# Substitutions in a nanobody designed against the Veg protein

The starting design was a nanobody (VHH) modelled in complex with the Veg protein from Bacillota. Structures and changes in binding were all computed, and none was confirmed experimentally. Residues are numbered sequentially along each chain, without an antibody numbering scheme.

Target sequence: MPDYNAIGEIKDSLEQCVGKKIKLKANGGRKKVIEKEGILENTYPSLFIIRVDESSFSQRFTFNYADVLTKTVELTLIDDKQWNLAAK

Starting binder: DVQLQESGGGLVQAGGSLRLSCAASGSISSMFGVGWWRQAPGKEREFVARIYSGGIIDLADSVKGRFTISIDSAENTLALQMNRLKPEDTAVYYCFALSDGLYWGQGTQVTVSS

Predicted complex (target, then binder):
């Protein structure tokens, strides 16, 4: 059973990062790895959406928060200059 | 994998202050969120404080006005300044960080005596 506090913490932490650039690494099975850069487009009660913009279209990837807990998807924040100002 | 290590816990009288620190092996500026949860004996873990990427701060109602959360980016540490401590604040305090996954420290005991 998922750790309720852990799922809730993942959701709460991601909610304030909507609009930020992220690197997405998703494990689709043996030797099937998706690595993309995109935007955390939205969060919803049970899922979140990453938008990856291509030159002529956008792809959207949907994940549950448990996917982060199990590292089925690994997210890396790549747009966070505000951290340094806020920490002071 | 991110390693987190809490320090600064201890015994303090009610009304007193403590400052907890959490050292991280990964850059805190690259994380989605960092913060603190606590667990009192026989209770479920309780959210205490969080800083989101971008510096927005969220505090549990029970600690607003008494606790301050901050990051020292030069030292790559997260801090929790706890003032006007009450016996109800007695708990093990756990640091967390959300980066490529969710990581927890091992906890530091805070005991507030009457």

The binder sat against a target helix and the adjoining strands. Its Trp37, Arg50, Tyr52, Phe96, Leu98 and Leu102 lined the helical stretch from target Asn5 to Gln16, while its Phe32 lay between helix and strands. CDR1, CDR2 and framework Ile71 gathered around target Trp83, and binder Asp1, Asp100 and Tyr103 met target Lys71. Each variant was built on, and compared with, the best design up to that point, called the template.

(1) Valine was put in place of Phe32, a CDR1 residue packed against target Leu14, Cys17, Ile22, Leu75, Thr76 and Leu77. The predicted effect was to reduce binding, and the template was kept. The variant could not be placed reliably on the target. Valine was probably too short to fill this largely hydrophobic pocket.

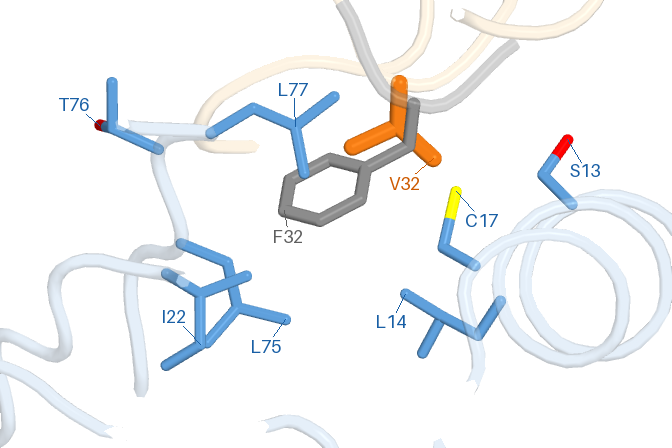
Valine (orange, new) in place of binder Phe32 (gray, old), with target residues in blue, including Leu14, Cys17, Ile22 and Leu75. The close-ups each come from a single predicted structure, whose polar contacts are dashed; a bond that most other predictions lack is treated as absent in the text.

(2) Valine in place of Ile51 (CDR2) was combined with arginine in place of Asp100 (CDR3). Ile51 had rested on target Trp83, and Asp100 had formed a salt bridge with target Lys71 close to the like-charged Glu74. Carrying both, the binder was predicted to bind much as the template did, and neither was adopted. Val51 still met Trp83, while Arg100 only grazed the target. Losing the salt bridge may have been offset by relief of the repulsion from Glu74.

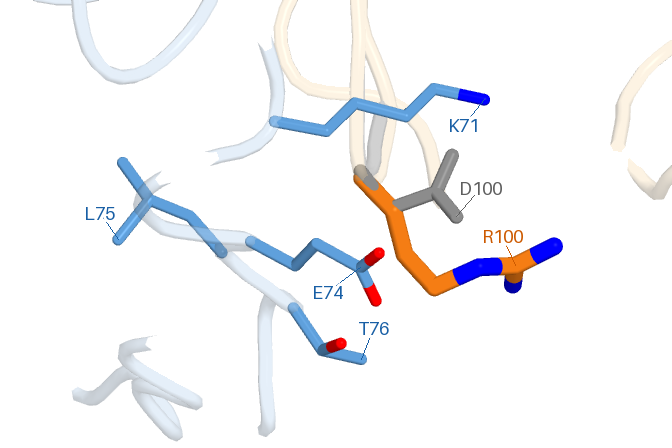
Arginine in place of Asp100, with target Lys71, Glu74, Leu75 and Thr76.

(3) Alanine was put in place of Gly33 (CDR1), which had only brushed target Ser13 and Trp83. According to the model, this probably raised affinity, and the variant became the template. Ala33 packed against Ser13, although binder Ile28 lost contact with Trp83. The added methyl group plausibly filled a small gap and restrained the loop.

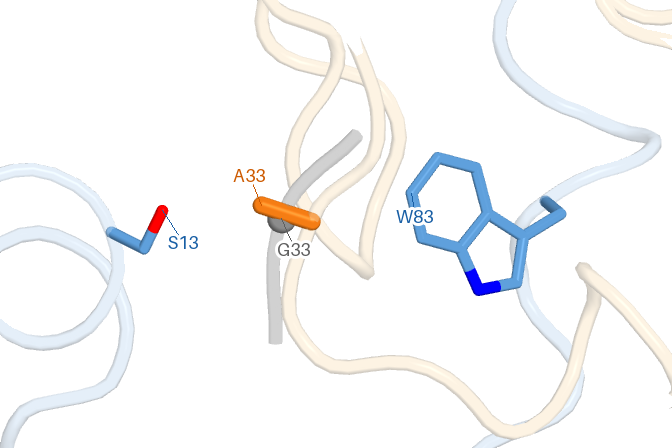
Alanine in place of Gly33, with target Ser13 and Trp83.

(4) CDR3 received lysine in place of Ser99, which had skimmed target Leu75, and valine in place of Leu102, which had packed against target Ala6 and Ile10. The computed effect was a large reduction in binding, so both were dropped. Lys99 remained peripheral, Val102 reached Ile10 but not Ala6, and binder Tyr52 lost its hydrogen bond to the backbone of target Asp12. Poorer coverage of the helix may have contributed, but the two substitutions were not separated.

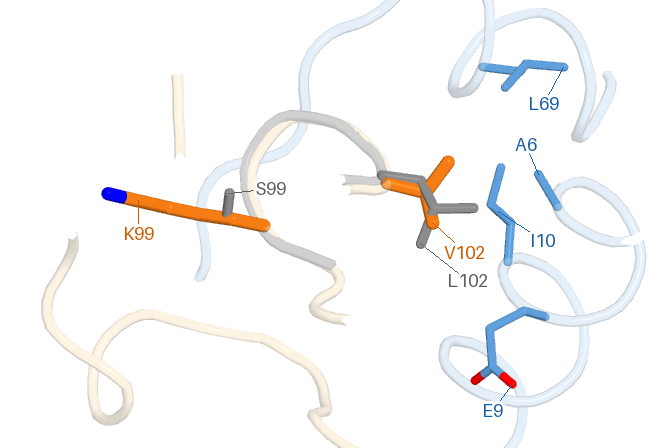
Valine in place of Leu102 and lysine in place of Ser99, with target Ala6, Glu9, Ile10 and Leu69.

(5) Threonine in place of Leu98 was paired with lysine in place of Leu102. These CDR3 leucines had together covered target Ala6, Ile10, Ser13 and Leu14. With this pair, the binder was expected to be far weaker than the template, which was retained. No dependable pose emerged. Polar and charged side chains presumably suited this mostly apolar helix face poorly, though the share of each was unknown.

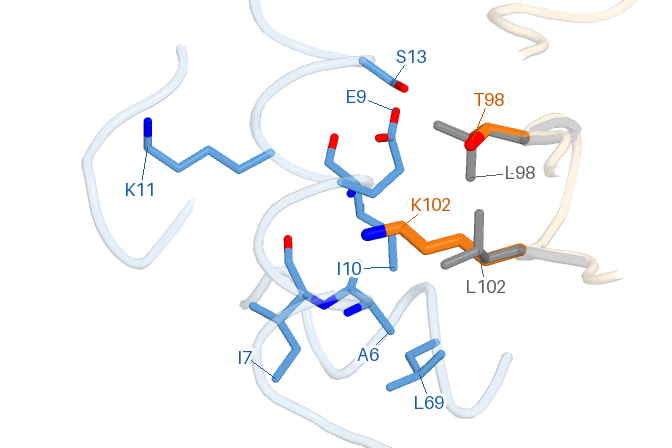
Threonine in place of Leu98 and lysine in place of Leu102, laid onto the earlier design's pose beside target Ala6, Ile10 and Ser13.

(6) Phenylalanine was put in place of Ala33, the CDR1 residue resting on target Ser13. In the model this probably lowered affinity, and alanine stayed. Phe33 reached target Glu9 as well as Ser13, and new hydrogen bonds formed elsewhere, but binder Arg50 and Tyr52 lost their bonds to target Asp12. A gap suited to a methyl group apparently could not take a ring without shifting the interface.

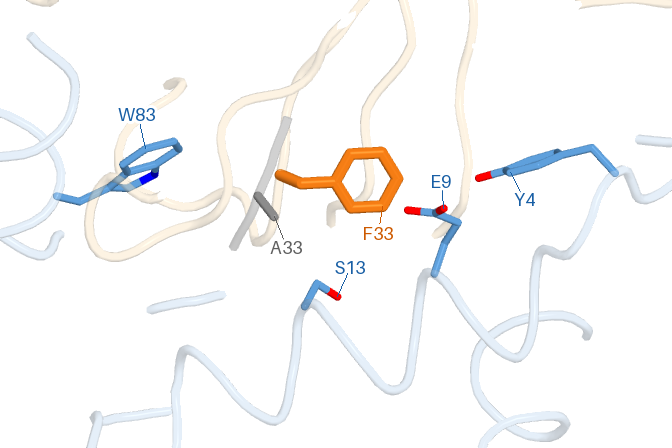
Phenylalanine in place of Ala33, with target Tyr4, Glu9, Ser13 and Trp83.

(7) CDR3 received glycine in place of Phe96, which had lain against target Glu9, and tyrosine in place of Leu98, which had contacted target Ile10, Ser13 and Leu14. The predicted effect was to reduce binding sharply, and the template stood. The model found no convincing placement. The cavity left by one ring, crowding by the other, or both could have been responsible.

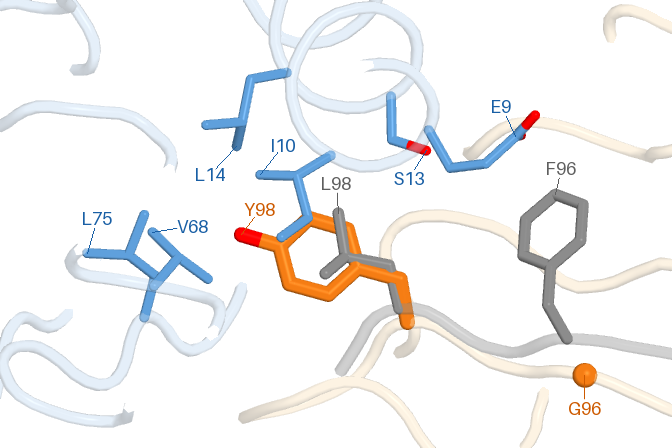
Glycine in place of Phe96 and tyrosine in place of Leu98, with target Glu9, Ile10, Ser13 and Leu14.

(8) Glycine was put in place of Ile56 (CDR2), which had made only marginal contact with target Gln16. Carrying it, the binder was predicted to be stronger, and it became the template. Gly56 made no stable contact, and two neighbouring interactions lapsed, so the contacts did not explain the gain. Glycine may have let the loop adopt a less strained shape.

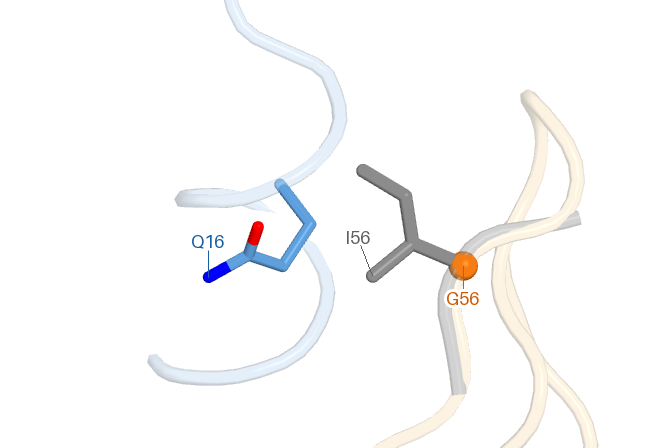
Glycine in place of Ile56, with target Gln16.

(9) Alanine was put in place of Phe96, the CDR3 ring against target Glu9. By the model's estimate, affinity probably fell steeply, and the substitution was discarded. Ala96 did not hold onto the target, binder Trp37 lost its contacts with target Asn5 and Glu9, and binder Leu98 left target Leu14. The ring seemed to brace its neighbours against the helix, which would also fit variant 7.

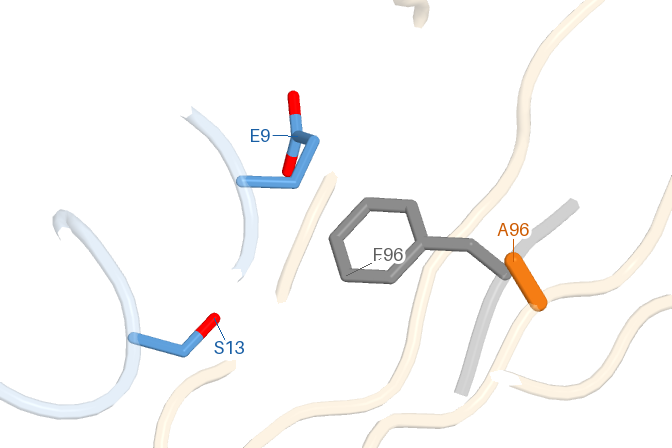
Alanine in place of Phe96, with target Glu9 and Ser13.

(10) Leucine was put in place of Ser53 (CDR2), which had packed against target Lys20. The computed effect was to reduce binding greatly, so serine was kept. Leu53 contacted target Leu77 instead. A branched side chain unable to form hydrogen bonds may have fitted poorly beside the charged lysine.

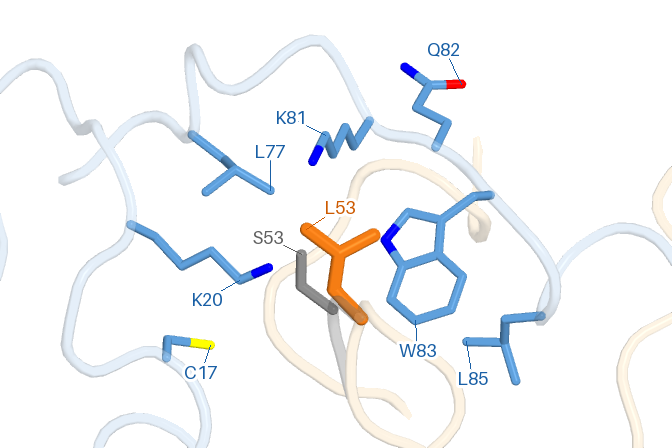
Leucine in place of Ser53, with target Lys20, Leu77 and Trp83.

(11) Serine was put in place of both Ile51 and Tyr52 (CDR2). Ile51 had lain against target Trp83, and Tyr52 had packed against and hydrogen-bonded to target Gln16. With both serines, the binder was expected to be stronger, and it became the template. Ser51 scarcely reached Trp83, while Ser52 still met Gln16. Binder Arg50 gained packing against target Asp12, and the backbone of binder Ser53 bonded to target Lys20. Less bulk may have let CDR2 settle closer.

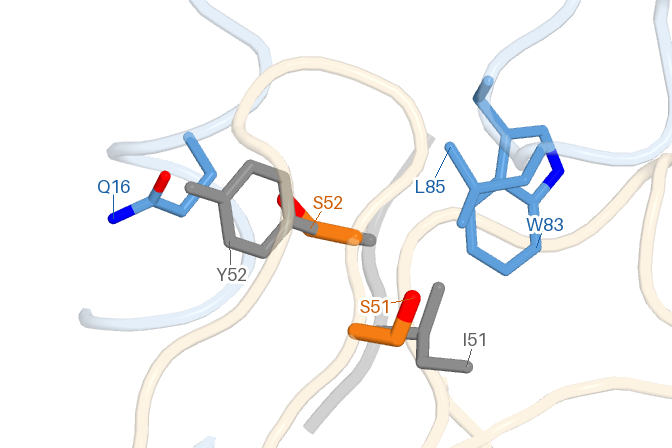
Serine in place of both Ile51 and Tyr52, with target Gln16, Trp83 and Leu85.

(12) Tyrosine was put in place of Phe32, the CDR1 ring in the pocket bounded by target Leu14, Cys17, Ile22 and Leu75 to Leu77. According to the model, this probably lowered affinity substantially, and the template was retained. No reliable binding mode was obtained. The pocket probably lacked room or a hydrogen-bonding partner for the added hydroxyl.

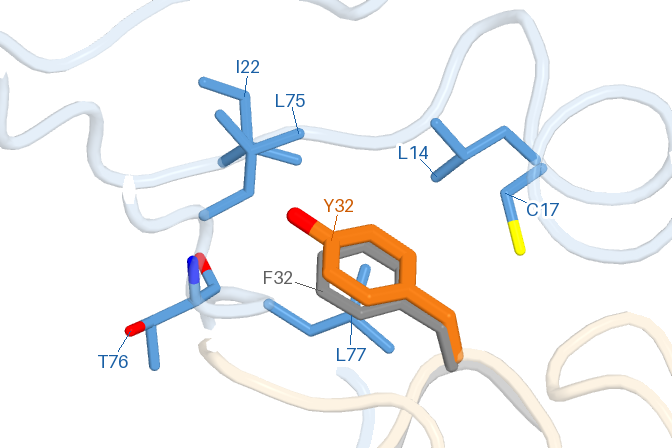
Tyrosine in place of Phe32, with target Leu14, Cys17, Ile22, Leu75, Thr76 and Leu77.

(13) Asparagine was put in place of Ser53 (CDR2), which now touched target Trp83 and bonded through its backbone to target Lys20. The predicted effect on binding was essentially nil, and serine stayed. Asn53 gave up the Lys20 bond but packed against target Leu77 and Trp83. Since leucine had also reached Leu77, the polarity or flat shape of asparagine may have made the difference.

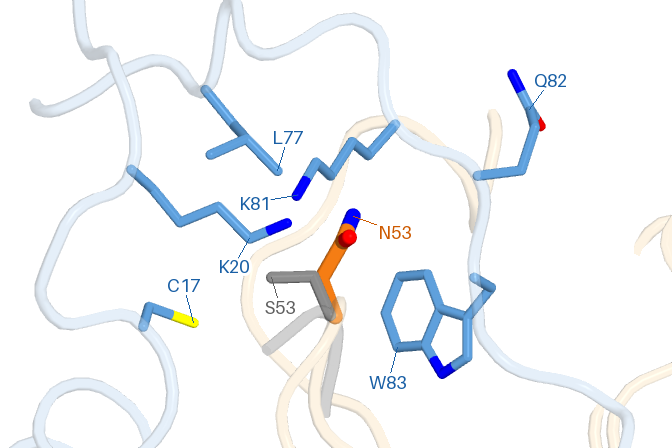
Asparagine in place of Ser53, with target Lys20, Leu77 and Trp83.

(14) Lysine was put in place of Arg50 (CDR2), which had formed salt bridges with target Glu9 and Asp12 and packed against Asp12 and Ser13. Carrying lysine, the binder was predicted to be weaker, so arginine was kept. Lys50 retained the Glu9 bridge and hydrogen-bonded to Ser13, but lost Asp12. Arginine's broad guanidinium group could apparently span two acidic residues where a single amine could not.

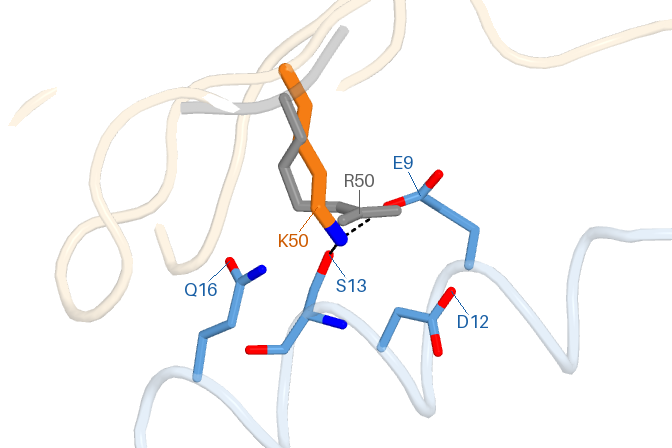
Lysine in place of Arg50, with target Glu9, Asp12, Ser13 and Gln16.

(15) Alanine was put in place of Phe32, which filled the space between the target's helix and strands. In the model this probably cut affinity severely, and it was not adopted. The variant's position on the target was uncertain. Together with valine and tyrosine, this suggested that the pocket needed a side chain both large and wholly apolar.

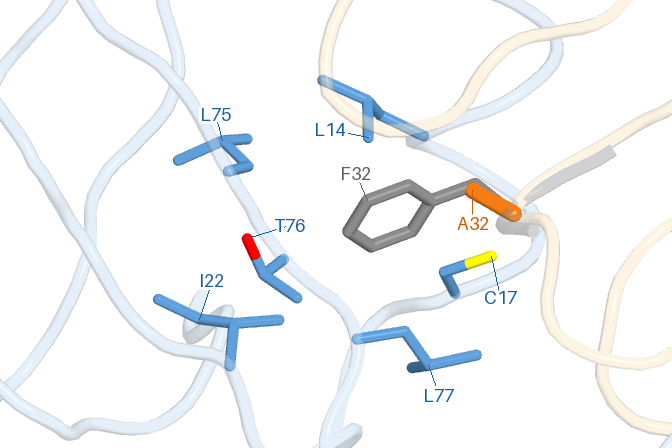
Alanine in place of Phe32, laid onto the earlier design's pose beside target Leu14, Cys17, Ile22 and Leu75.

(16) Isoleucine was restored in place of Ser51 (CDR2), which had only grazed target Trp83. The computed effect on binding was negligible, and the template was unchanged. Ile51 packed against Trp83 again, while binder Ser53 lost its bond to target Lys20. This implied that the gain in variant 11 came mainly from replacing Tyr52.

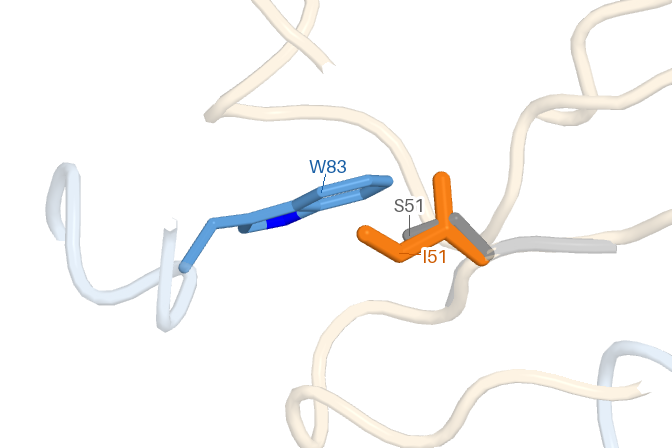
Isoleucine in place of Ser51, with target Trp83.

(17) Valine was put in place of Ser52 (CDR2), which lay against target Gln16. With valine, the binder was expected to be no different from the template, which was kept. Val52 maintained that contact and the backbone of binder Gly56 bonded to Gln16, while binder Ala33 lost target Ser13. Small size seemed to matter more here than a hydroxyl.

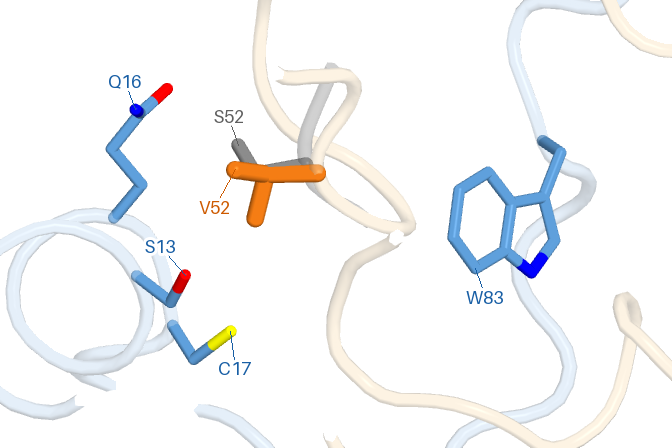
Valine in place of Ser52, with target Ser13, Gln16, Cys17 and Trp83.

(18) Histidine was put in place of Ser53, the CDR2 residue contacting target Lys20 and Trp83. By the model's estimate, this probably did not alter affinity, and it was not carried forward. His53 packed against target Leu77 and Trp83 and bonded to the backbone of target Lys81, apparently compensating for the lost Lys20 bond. Size alone therefore seemed unlikely to explain leucine's result.

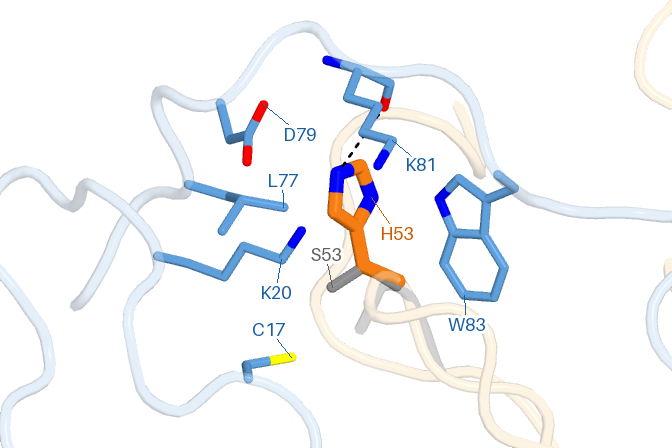
Histidine in place of Ser53, with target Lys20, Leu77, Lys81 and Trp83.

(19) CDR2 received valine in place of Ser51, at the edge of target Trp83, and leucine in place of Ser53, which had met target Lys20 and Trp83. The predicted effect was a large reduction in binding, and both were dropped. Val51 made no lasting contact, and Leu53 packed against target Lys20, Leu77 and Trp83 without a hydrogen bond. Leucine was the likelier cause, given its similar result alone in variant 10.

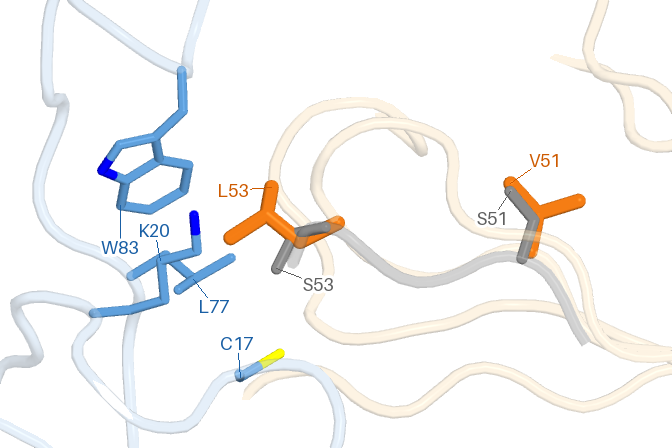
Valine in place of Ser51 and leucine in place of Ser53, with target Cys17, Lys20, Leu77 and Trp83.

The best design overall was variant 11, carrying alanine in place of Gly33, serine in place of Ile51 and Tyr52, and glycine in place of Ile56. Its interface was modelled with confidence, and it was predicted to bind far better than the starting design.

Final binder: DVQLQESGGGLVQAGGSLRLSCAASGSISSMFAVGWWRQAPGKEREFVARSSSGGGIDLADSVKGRFTISIDSAENTLALQMNRLKPEDTAVYYCFALSDGLYWGQGTQVTVSS

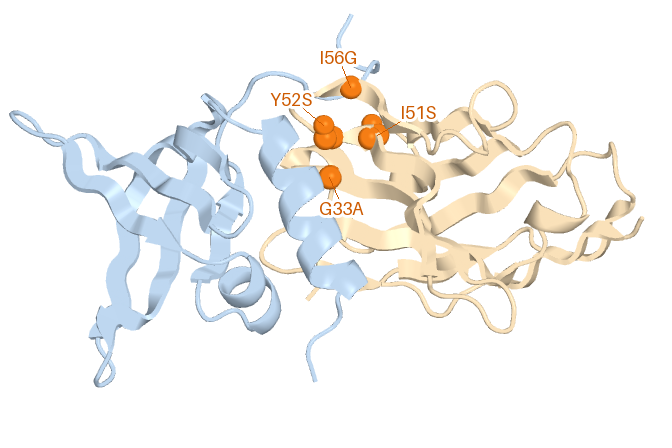
The whole final complex, with the target in pale blue, the binder in pale orange and the side chains that differ from the start as orange spheres.

Against this target, the predictions favored a binder with phenylalanine at position 32 to fill the hydrophobic pocket, phenylalanine at 96 to support packing around target Glu9, and arginine at 50 to bridge target Glu9 and Asp12. Leucines at 98 and 102 appeared to suit the apolar face around target Ile10, although they were changed only alongside other substitutions. Around this core, the predictions favored alanine at 33, a small residue at 52, glycine at 56 and a polar residue at 53, while position 51 was permissive. They argued against shrinking either phenylalanine, adding a hydroxyl at 32, putting lysine at 50, and introducing a bulky ring at 33 or leucine at 53, even where these last two made new contacts.